Student: A phosphatase's active site is built for a charged phosphate, yet its rim has greasy side chains. How does a small helical binder satisfy both kinds of chemistry?

Tutor: That is the problem posed by this target, a phosphotyrosine protein phosphatase I domain-containing protein from Bacilli. Every structure and binding verdict here is computed, not measured.

Student: The target sequence is: MRHILFVCTGNTCRSPMAAAILKNKALEGIEVKSAGIFATNGSDASEHAKQVLENNQISCSHRSQPLTGAEVDWADLILTMTGSHKSVIQQHFPQAVEKVFTLKEFSGSGAFDLDVIDPFGGSMMEYEETFRELQQLIDKVIGKINE

The starting minibinder, 92 residues long, is: SDDEVMDEMIRLMKEIQRAKNEREALELLKEMFEILKREVAGDEEFQREYERLLALFDGMDEREMSFDDIFRFADRIFNILFRLQRKRRRRQ

Folding the sequences together gives this model.
Amino acid sequence: MRHILFVCTGNTCRSPMAAAILKNKALEGIEVKSAGIFATNGSDASEHAKQVLENNQISCSHRSQPLTGAEVDWADLILTMTGSHKSVIQQHFPQAVEKVFTLKEFSGSGAFDLDVIDPFGGSMMEYEETFRELQQLIDKVIGKINE
Amino acid sequence: SDDEVMDEMIRLMKEIQRAKNEREALELLKEMFEILKREVAGDEEFQREYERLLALFDGMDEREMSFDDIFRFADRIFNILFRLQRKRRRRQ
């Protein structure tokens, strides 16, 4: 069983979408969670994120959670939305240094651009663009973890 | 130095996380905006990113901002600074 943890700031937009996308693949031997560096506990995913997932026939049953040592220890692989998220995790959770990557660097997609765009404050179109980027990146992650 | 600025930003983010209410968190967030404003001076690309973020913040009603909204702004400020400092190191 491989445990994959997606991390963003609030755990209401990017990381819930990423987690839902990978869960929807229903791969054997993979368990998926998400968390936020600065998350409250129990918040719903944003309305735009839920709508994008629904439009793509992906179910989402999400409640936000803060990133804690327990979730760090649970994870075999931690995939962050940005380079700054990775840096914060490495600083606060030194035990995670060898298992934390940005989603883009782990997928082999971004040597110079480490970040998935934050759709915060944006329209439905921006959330759809973020969703499509996450789909492409996660497809590459799946290929890499099967190697 | 760049390390001292990053340390101060991390300290402010931790204080926001421990803030008793949104008003206290907002005052800390405004300190982060001021630091970023000084740091992006002289870099046209990041100055524009700062101005866009500030415009988004100014367009929101502070009395209706949740802790989640405040954390999202703080994270965006930190990310801009992180990328600015990474750009500076590549020029060395």

Where does it sit?

Tutor: In the model, its helix 4 runs across the site, from the target's F120 past T9 and H85 to S84 and V88, while helix 1 leans on the target's F38. Each candidate edits the binder and is compared with the incumbent, the best design so far.

Student: Can Q17I+D68S+F73E be regarded as beneficial?

Tutor: No, it is predicted to be detrimental. In the incumbent, Q17 on helix 1 rests on the target's F38, while on helix 4, D68 grazes the target's T12 and F73 meets its F120. Swapping an aromatic ring for a charge may hurt, but the candidate has no reliable pose to show why.

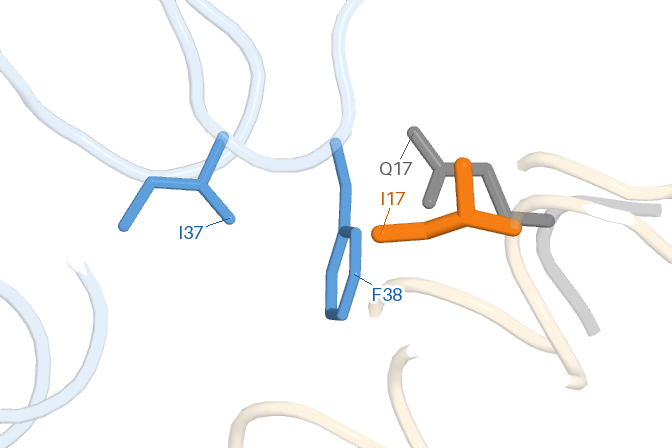
Q17I near the target's I37 and F38, with the old side chain gray, the new one orange and target residues blue. These views use one predicted model apiece and draw its polar contacts as dashes; the text follows the consensus of the predictions, so the two can differ.

Student: Would you keep I10K+F73A+F78L or drop it?

Tutor: Drop it; predicted binding suffers badly. I10 lies at the edge of the target's Q91 and H92, F73 covers its F120, and F78 its S84 and V88. Shrinking both rings while adding a charge plausibly costs hydrophobic contact, though the new placement is uncertain.

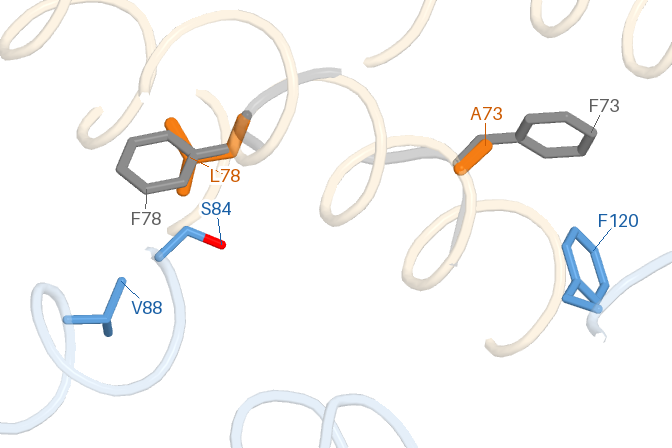
F73A+F78L laid onto the earlier pose, with the target's S84, V88 and F120.

Student: Does K14M+D68G+F73N sacrifice binding strength?

Tutor: No, predicted strength is preserved, and the incumbent stays. Positions 68 and 73 lose touch with the target, but the pose shifts: M14 settles against the target's H92, and the binder's I10, M13 and A74 gain contacts. These may compensate, so the ring at 73 is not indispensable.

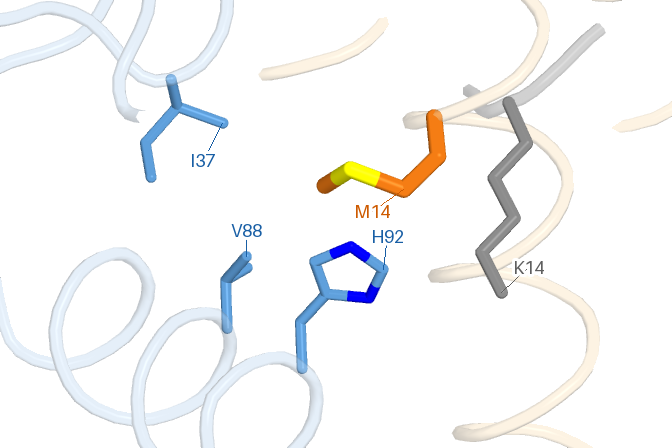
K14M beside the target's I37, V88 and H92.

Student: Would Q17M+F71P bind weaker than the incumbent, or stronger?

Tutor: Probably neither; they are predicted to be roughly equal. Both positions still touch the target's F38, and the binder's D69 gains contact with the target's F120. Proline usually strains a helix, but position 71 is early in helix 4, which may excuse it.

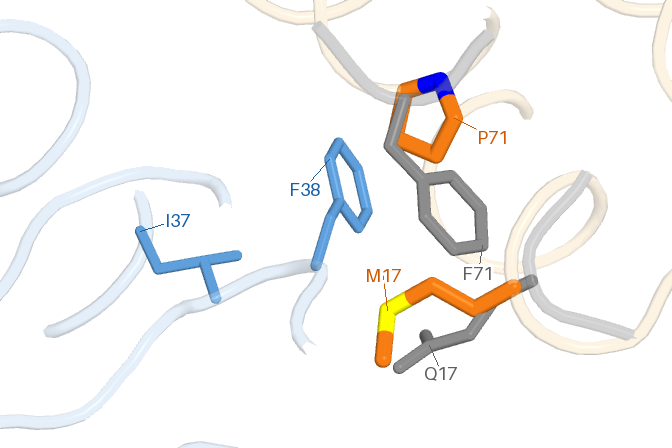
Q17M+F71P with the target's I37 and F38.

Student: I'm thinking about D69E+D75F+F78Q. Worth it?

Tutor: Probably not; binding is predicted to fall. D69 only skims the target, but D75 hydrogen-bonds to its T9 and H85, which phenylalanine cannot do, and Q78 puts a polar group where a ring meets the target's V88. Without a dependable pose, these remain suspicions.

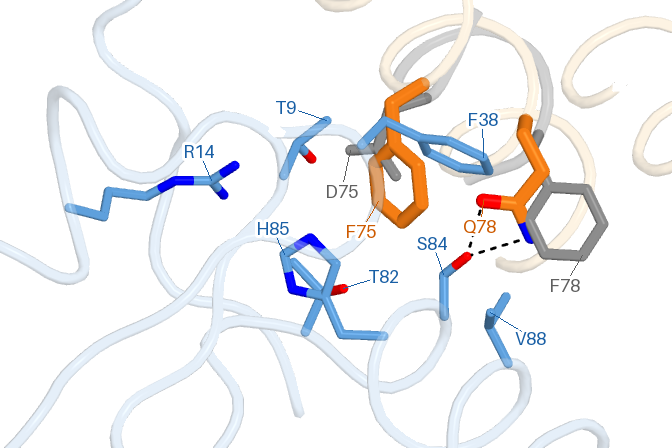
D75F+F78Q among the target's T9, R14, S84, H85 and V88.

Student: Can M65L+R72H be regarded as beneficial?

Tutor: Yes, it is predicted to help, and it becomes the incumbent. Loop position 65 makes no lasting target contact either way. R72 hydrogen-bonds to the target's T12; H72 instead bonds to its D118 and lies against C13, keeping contact with F120. The binder's M60 and D69 also reach that F120. A compact polar ring may fit better here, although the edits are not tested separately.

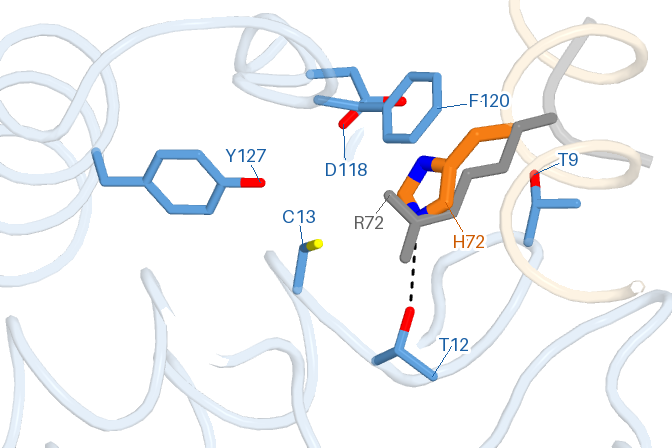
R72H with the target's T12, C13, D118 and F120.

Student: Would you keep D68L or drop it?

Tutor: Drop it; predicted binding suffers. In this incumbent, D68 hydrogen-bonds to the target's T12. Leucine still touches that threonine but cannot bond to it, and the binder's M60 and D69 leave the target's F120. The polar contact appears to steady this end of helix 4.

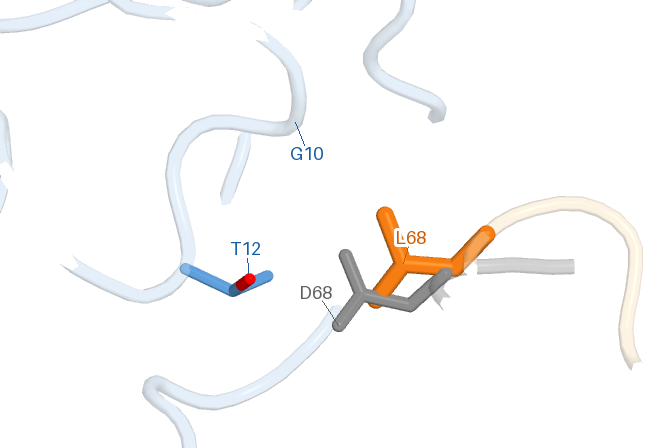
D68L beside the target's G10 and T12.

Student: Does I10V sacrifice binding strength?

Tutor: No, predicted strength is preserved, and the incumbent stays. Isoleucine only brushes the target's Q91 and H92, and valine still brushes H92, so little seems to be lost.

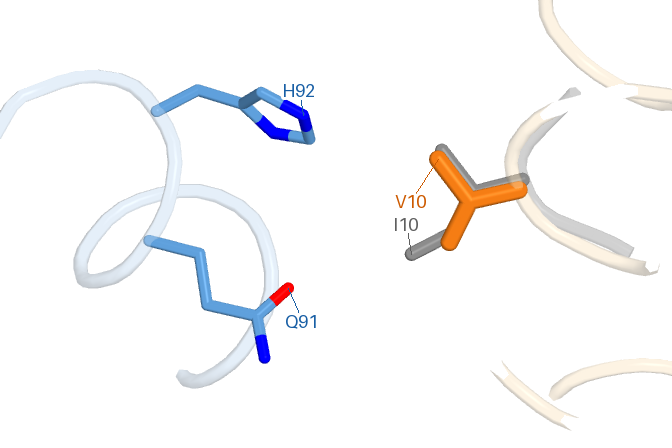
I10V near the target's Q91 and H92.

Student: Would I10Q+Q17W+N79S bind weaker or stronger?

Tutor: Much weaker, the prediction says. Q10 stays peripheral and W17 still meets the target's F38. On helix 4, N79 hydrogen-bonds to the target's S84 and D115, whereas the shorter serine keeps only D115. The binder's D68 also loses the target's T12. The damage may be spread across the interface, and no single edit can be blamed.

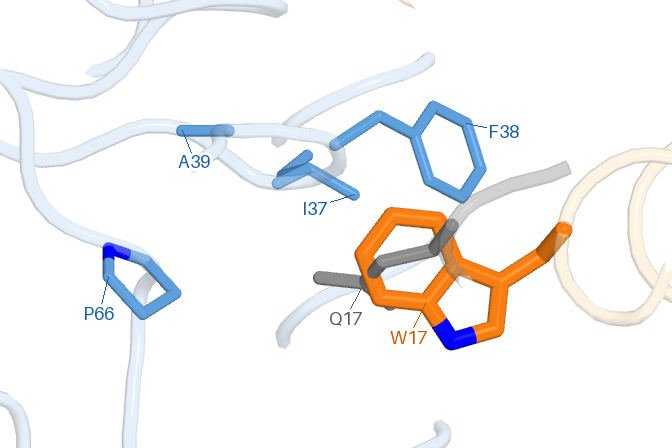
Q17W with the target's I37, F38, A39 and P66.

Student: I'm thinking about D3Q+M6F+R76K. Worth it?

Tutor: Probably, yes. A gain in binding is predicted, making this the incumbent. Positions 3 and 6 on helix 1 previously make no lasting target contact; now Q3 grazes the target's Q91 and F6 rests on it. R76 lies against the target's D118, while K76 adds a hydrogen bond to its backbone and contact with F120. Lysine's greasy stem and polar tip seem suited to that pair, but the credit is shared.

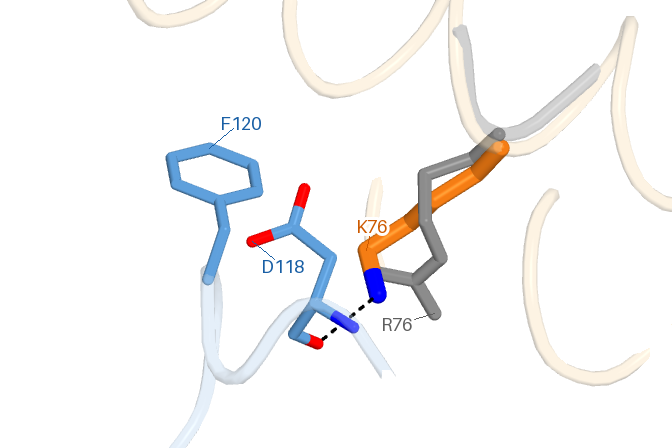
R76K with the target's D118 and F120.

Student: Can F71M be regarded as beneficial?

Tutor: Yes, a large benefit is predicted, and it takes over as incumbent. Phenylalanine touches the target's F38; methionine keeps that contact and adds T9. A flexible chain probably fits between them better than a rigid ring. The binder's D7 also gains a hydrogen bond to the target's Q91, as F6 eases away.

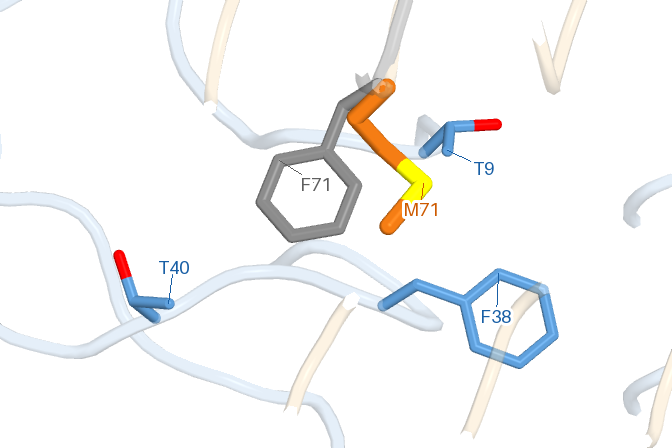
F71M with the target's T9, F38 and T40.

Student: Would you keep E15Q+L28H+I77N or drop it?

Tutor: Either way; predicted binding doesn't shift, so the incumbent stays. These positions, on helices 1, 2 and 4, make no lasting target contact before or after. That does not show that the new polar residues are harmless to folding.

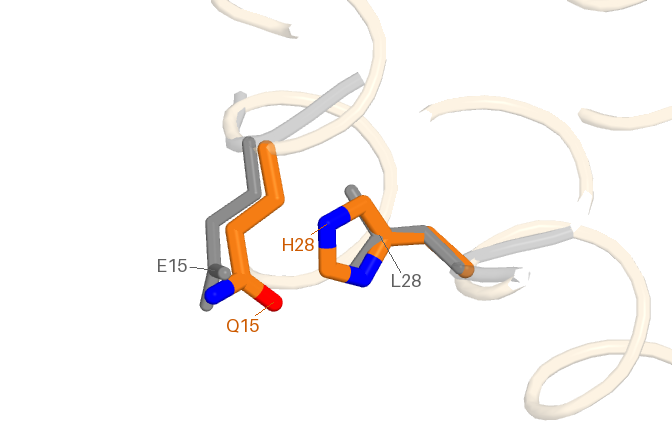
E15Q+L28H, with no target residue close enough to be drawn.

Student: Does I10H+H72M+D75W sacrifice binding strength?

Tutor: Yes, a great deal of predicted strength is lost. In the incumbent, I10 now nestles against the target's F38, V88 and H92; histidine gives that up. M72 cannot keep the hydrogen bond to the target's D118. W75 forfeits aspartate's bonds to the target's T9 and H85 and its salt bridge with R14. The pose shifts, suggesting that greasy bulk substitutes poorly for these polar contacts.

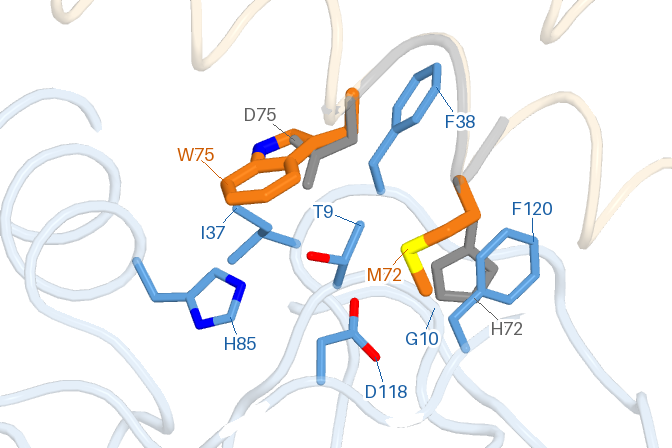
H72M+D75W, with the old binder laid onto the new pose, near the target's T9, H85, D118 and F120.

Student: Would K14E+F82H bind weaker or stronger?

Tutor: Probably neither; predicted binding is about equal, and the incumbent stays. Position 14 touches the target's F38 with either charge. F82, late in helix 4, covers the target's G83, S84 and S87. Histidine keeps much of that contact and hydrogen-bonds to S87 and the G83 backbone, perhaps only repaying the water it sheds.

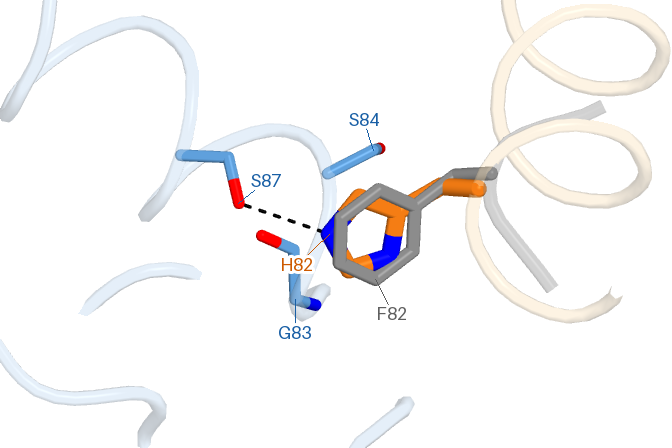
F82H with the target's G83, S84 and S87.

Student: I'm thinking about F6H+Q17F+D75A. Worth it?

Tutor: Probably not; binding is predicted to fall sharply. H6 remains marginal, like F6. F17 touches the target's F38 and A39 but loses glutamine's hydrogen bond to the A39 backbone. A75 still touches the target's T9 but has no carboxylate for T9, H85 or R14. Since large and small replacements alike accompany losses, I suspect that carboxylate matters, though it is never changed alone.

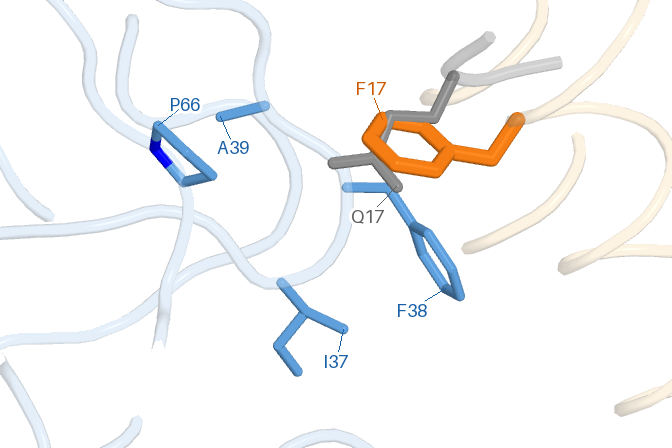
Q17F with the target's I37, F38, A39 and P66.

Student: Can F6W+M13L+K14I be regarded as beneficial?

Tutor: No, it is predicted to be detrimental. L13 and I14 keep their predecessors' contact with the target's F38, and W6 goes beyond F6, pressing on the target's S87 and V88 and bonding to Q91. But the binder's Q3 and D7 lose their bonds to that glutamine, and I10 leaves the target's F38. The larger ring may displace its neighbours.

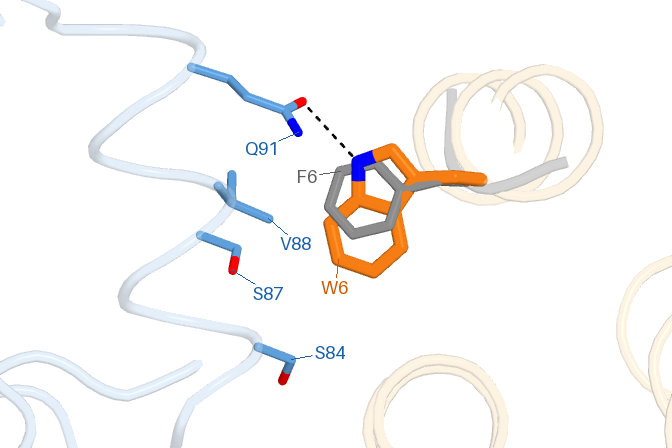
F6W with the target's S84, S87, V88 and Q91.

Student: Would you keep I10A or drop it?

Tutor: Drop it; predicted binding suffers. Isoleucine spans the target's F38, V88 and H92, while alanine scarcely reaches F38. The binder's Q3 and D7 again lose the target's Q91, suggesting that hydrophobic bulk here holds helix 1 in place.

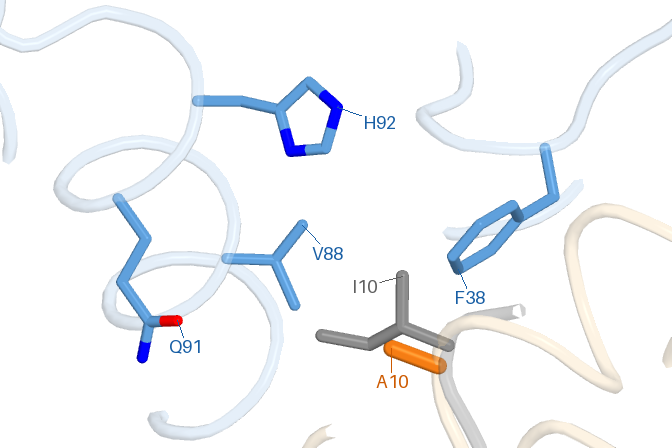
I10A with the target's F38, V88, Q91 and H92.

Student: Does I10V+F82H sacrifice binding strength?

Tutor: No, predicted strength is preserved, and the incumbent stays. V10 gives up the target's V88 and H92 but, unlike alanine, stays firmly on F38, which may suffice. H82 still covers the target's G83 and S84 and hydrogen-bonds to S87.

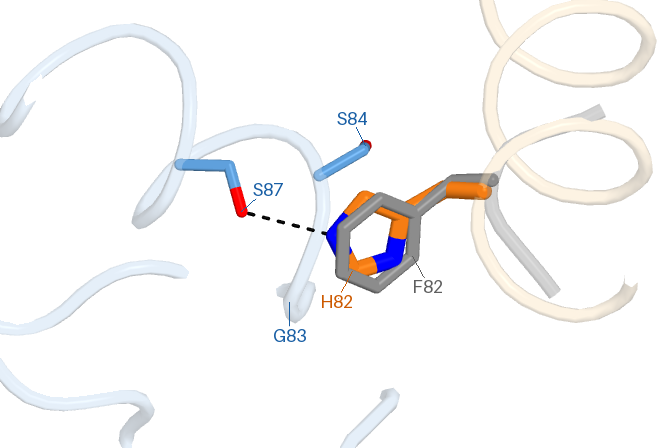
F82H beside the target's G83, S84 and S87.

Student: Which design comes out best?

Tutor: The one carrying D3Q+M6F+M65L+F71M+R72H+R76K. It has a confidently modelled interface and is predicted to bind far better than the start.

Its sequence is: SDQEVFDEMIRLMKEIQRAKNEREALELLKEMFEILKREVAGDEEFQREYERLLALFDGMDERELSFDDIMHFADKIFNILFRLQRKRRRRQ

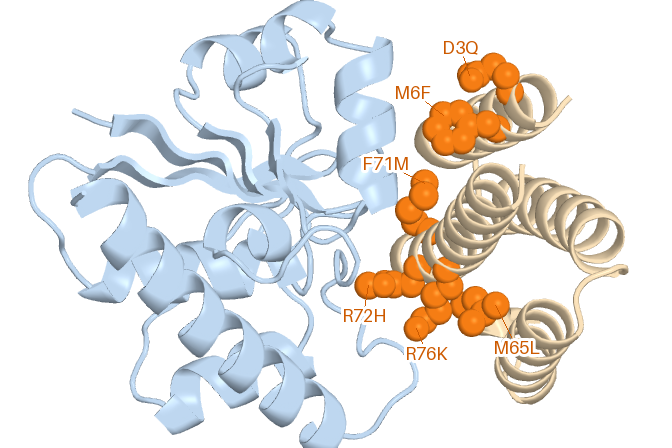
The final complex, with the target pale blue, the binder pale orange and side chains that differ from the start as orange spheres.

Student: So what does this target want from a binder?

Tutor: The predictions favor a polar centre flanked by well-fitted hydrophobic contacts. On helix 4, that means aspartate at 75 for the target's T9, R14 and H85, a hydrogen-bonding side chain at 68 for its T12, and flexible methionine at 71 for its T9 and F38, the clearest single gain. H72 and K76 suit the target's D118 and F120, and N79 its D115, though those edits come only in combinations. Position 82 accepts phenylalanine or histidine.

On helix 1, they favor isoleucine or valine at 10 against the target's F38, with Q3 and D7 able to reach its Q91. They disfavor alanine at 10, leucine at 68, and combinations that remove the carboxylate at 75 or the ring at 78, or add bulky aromatics at the expense of existing hydrogen bonds.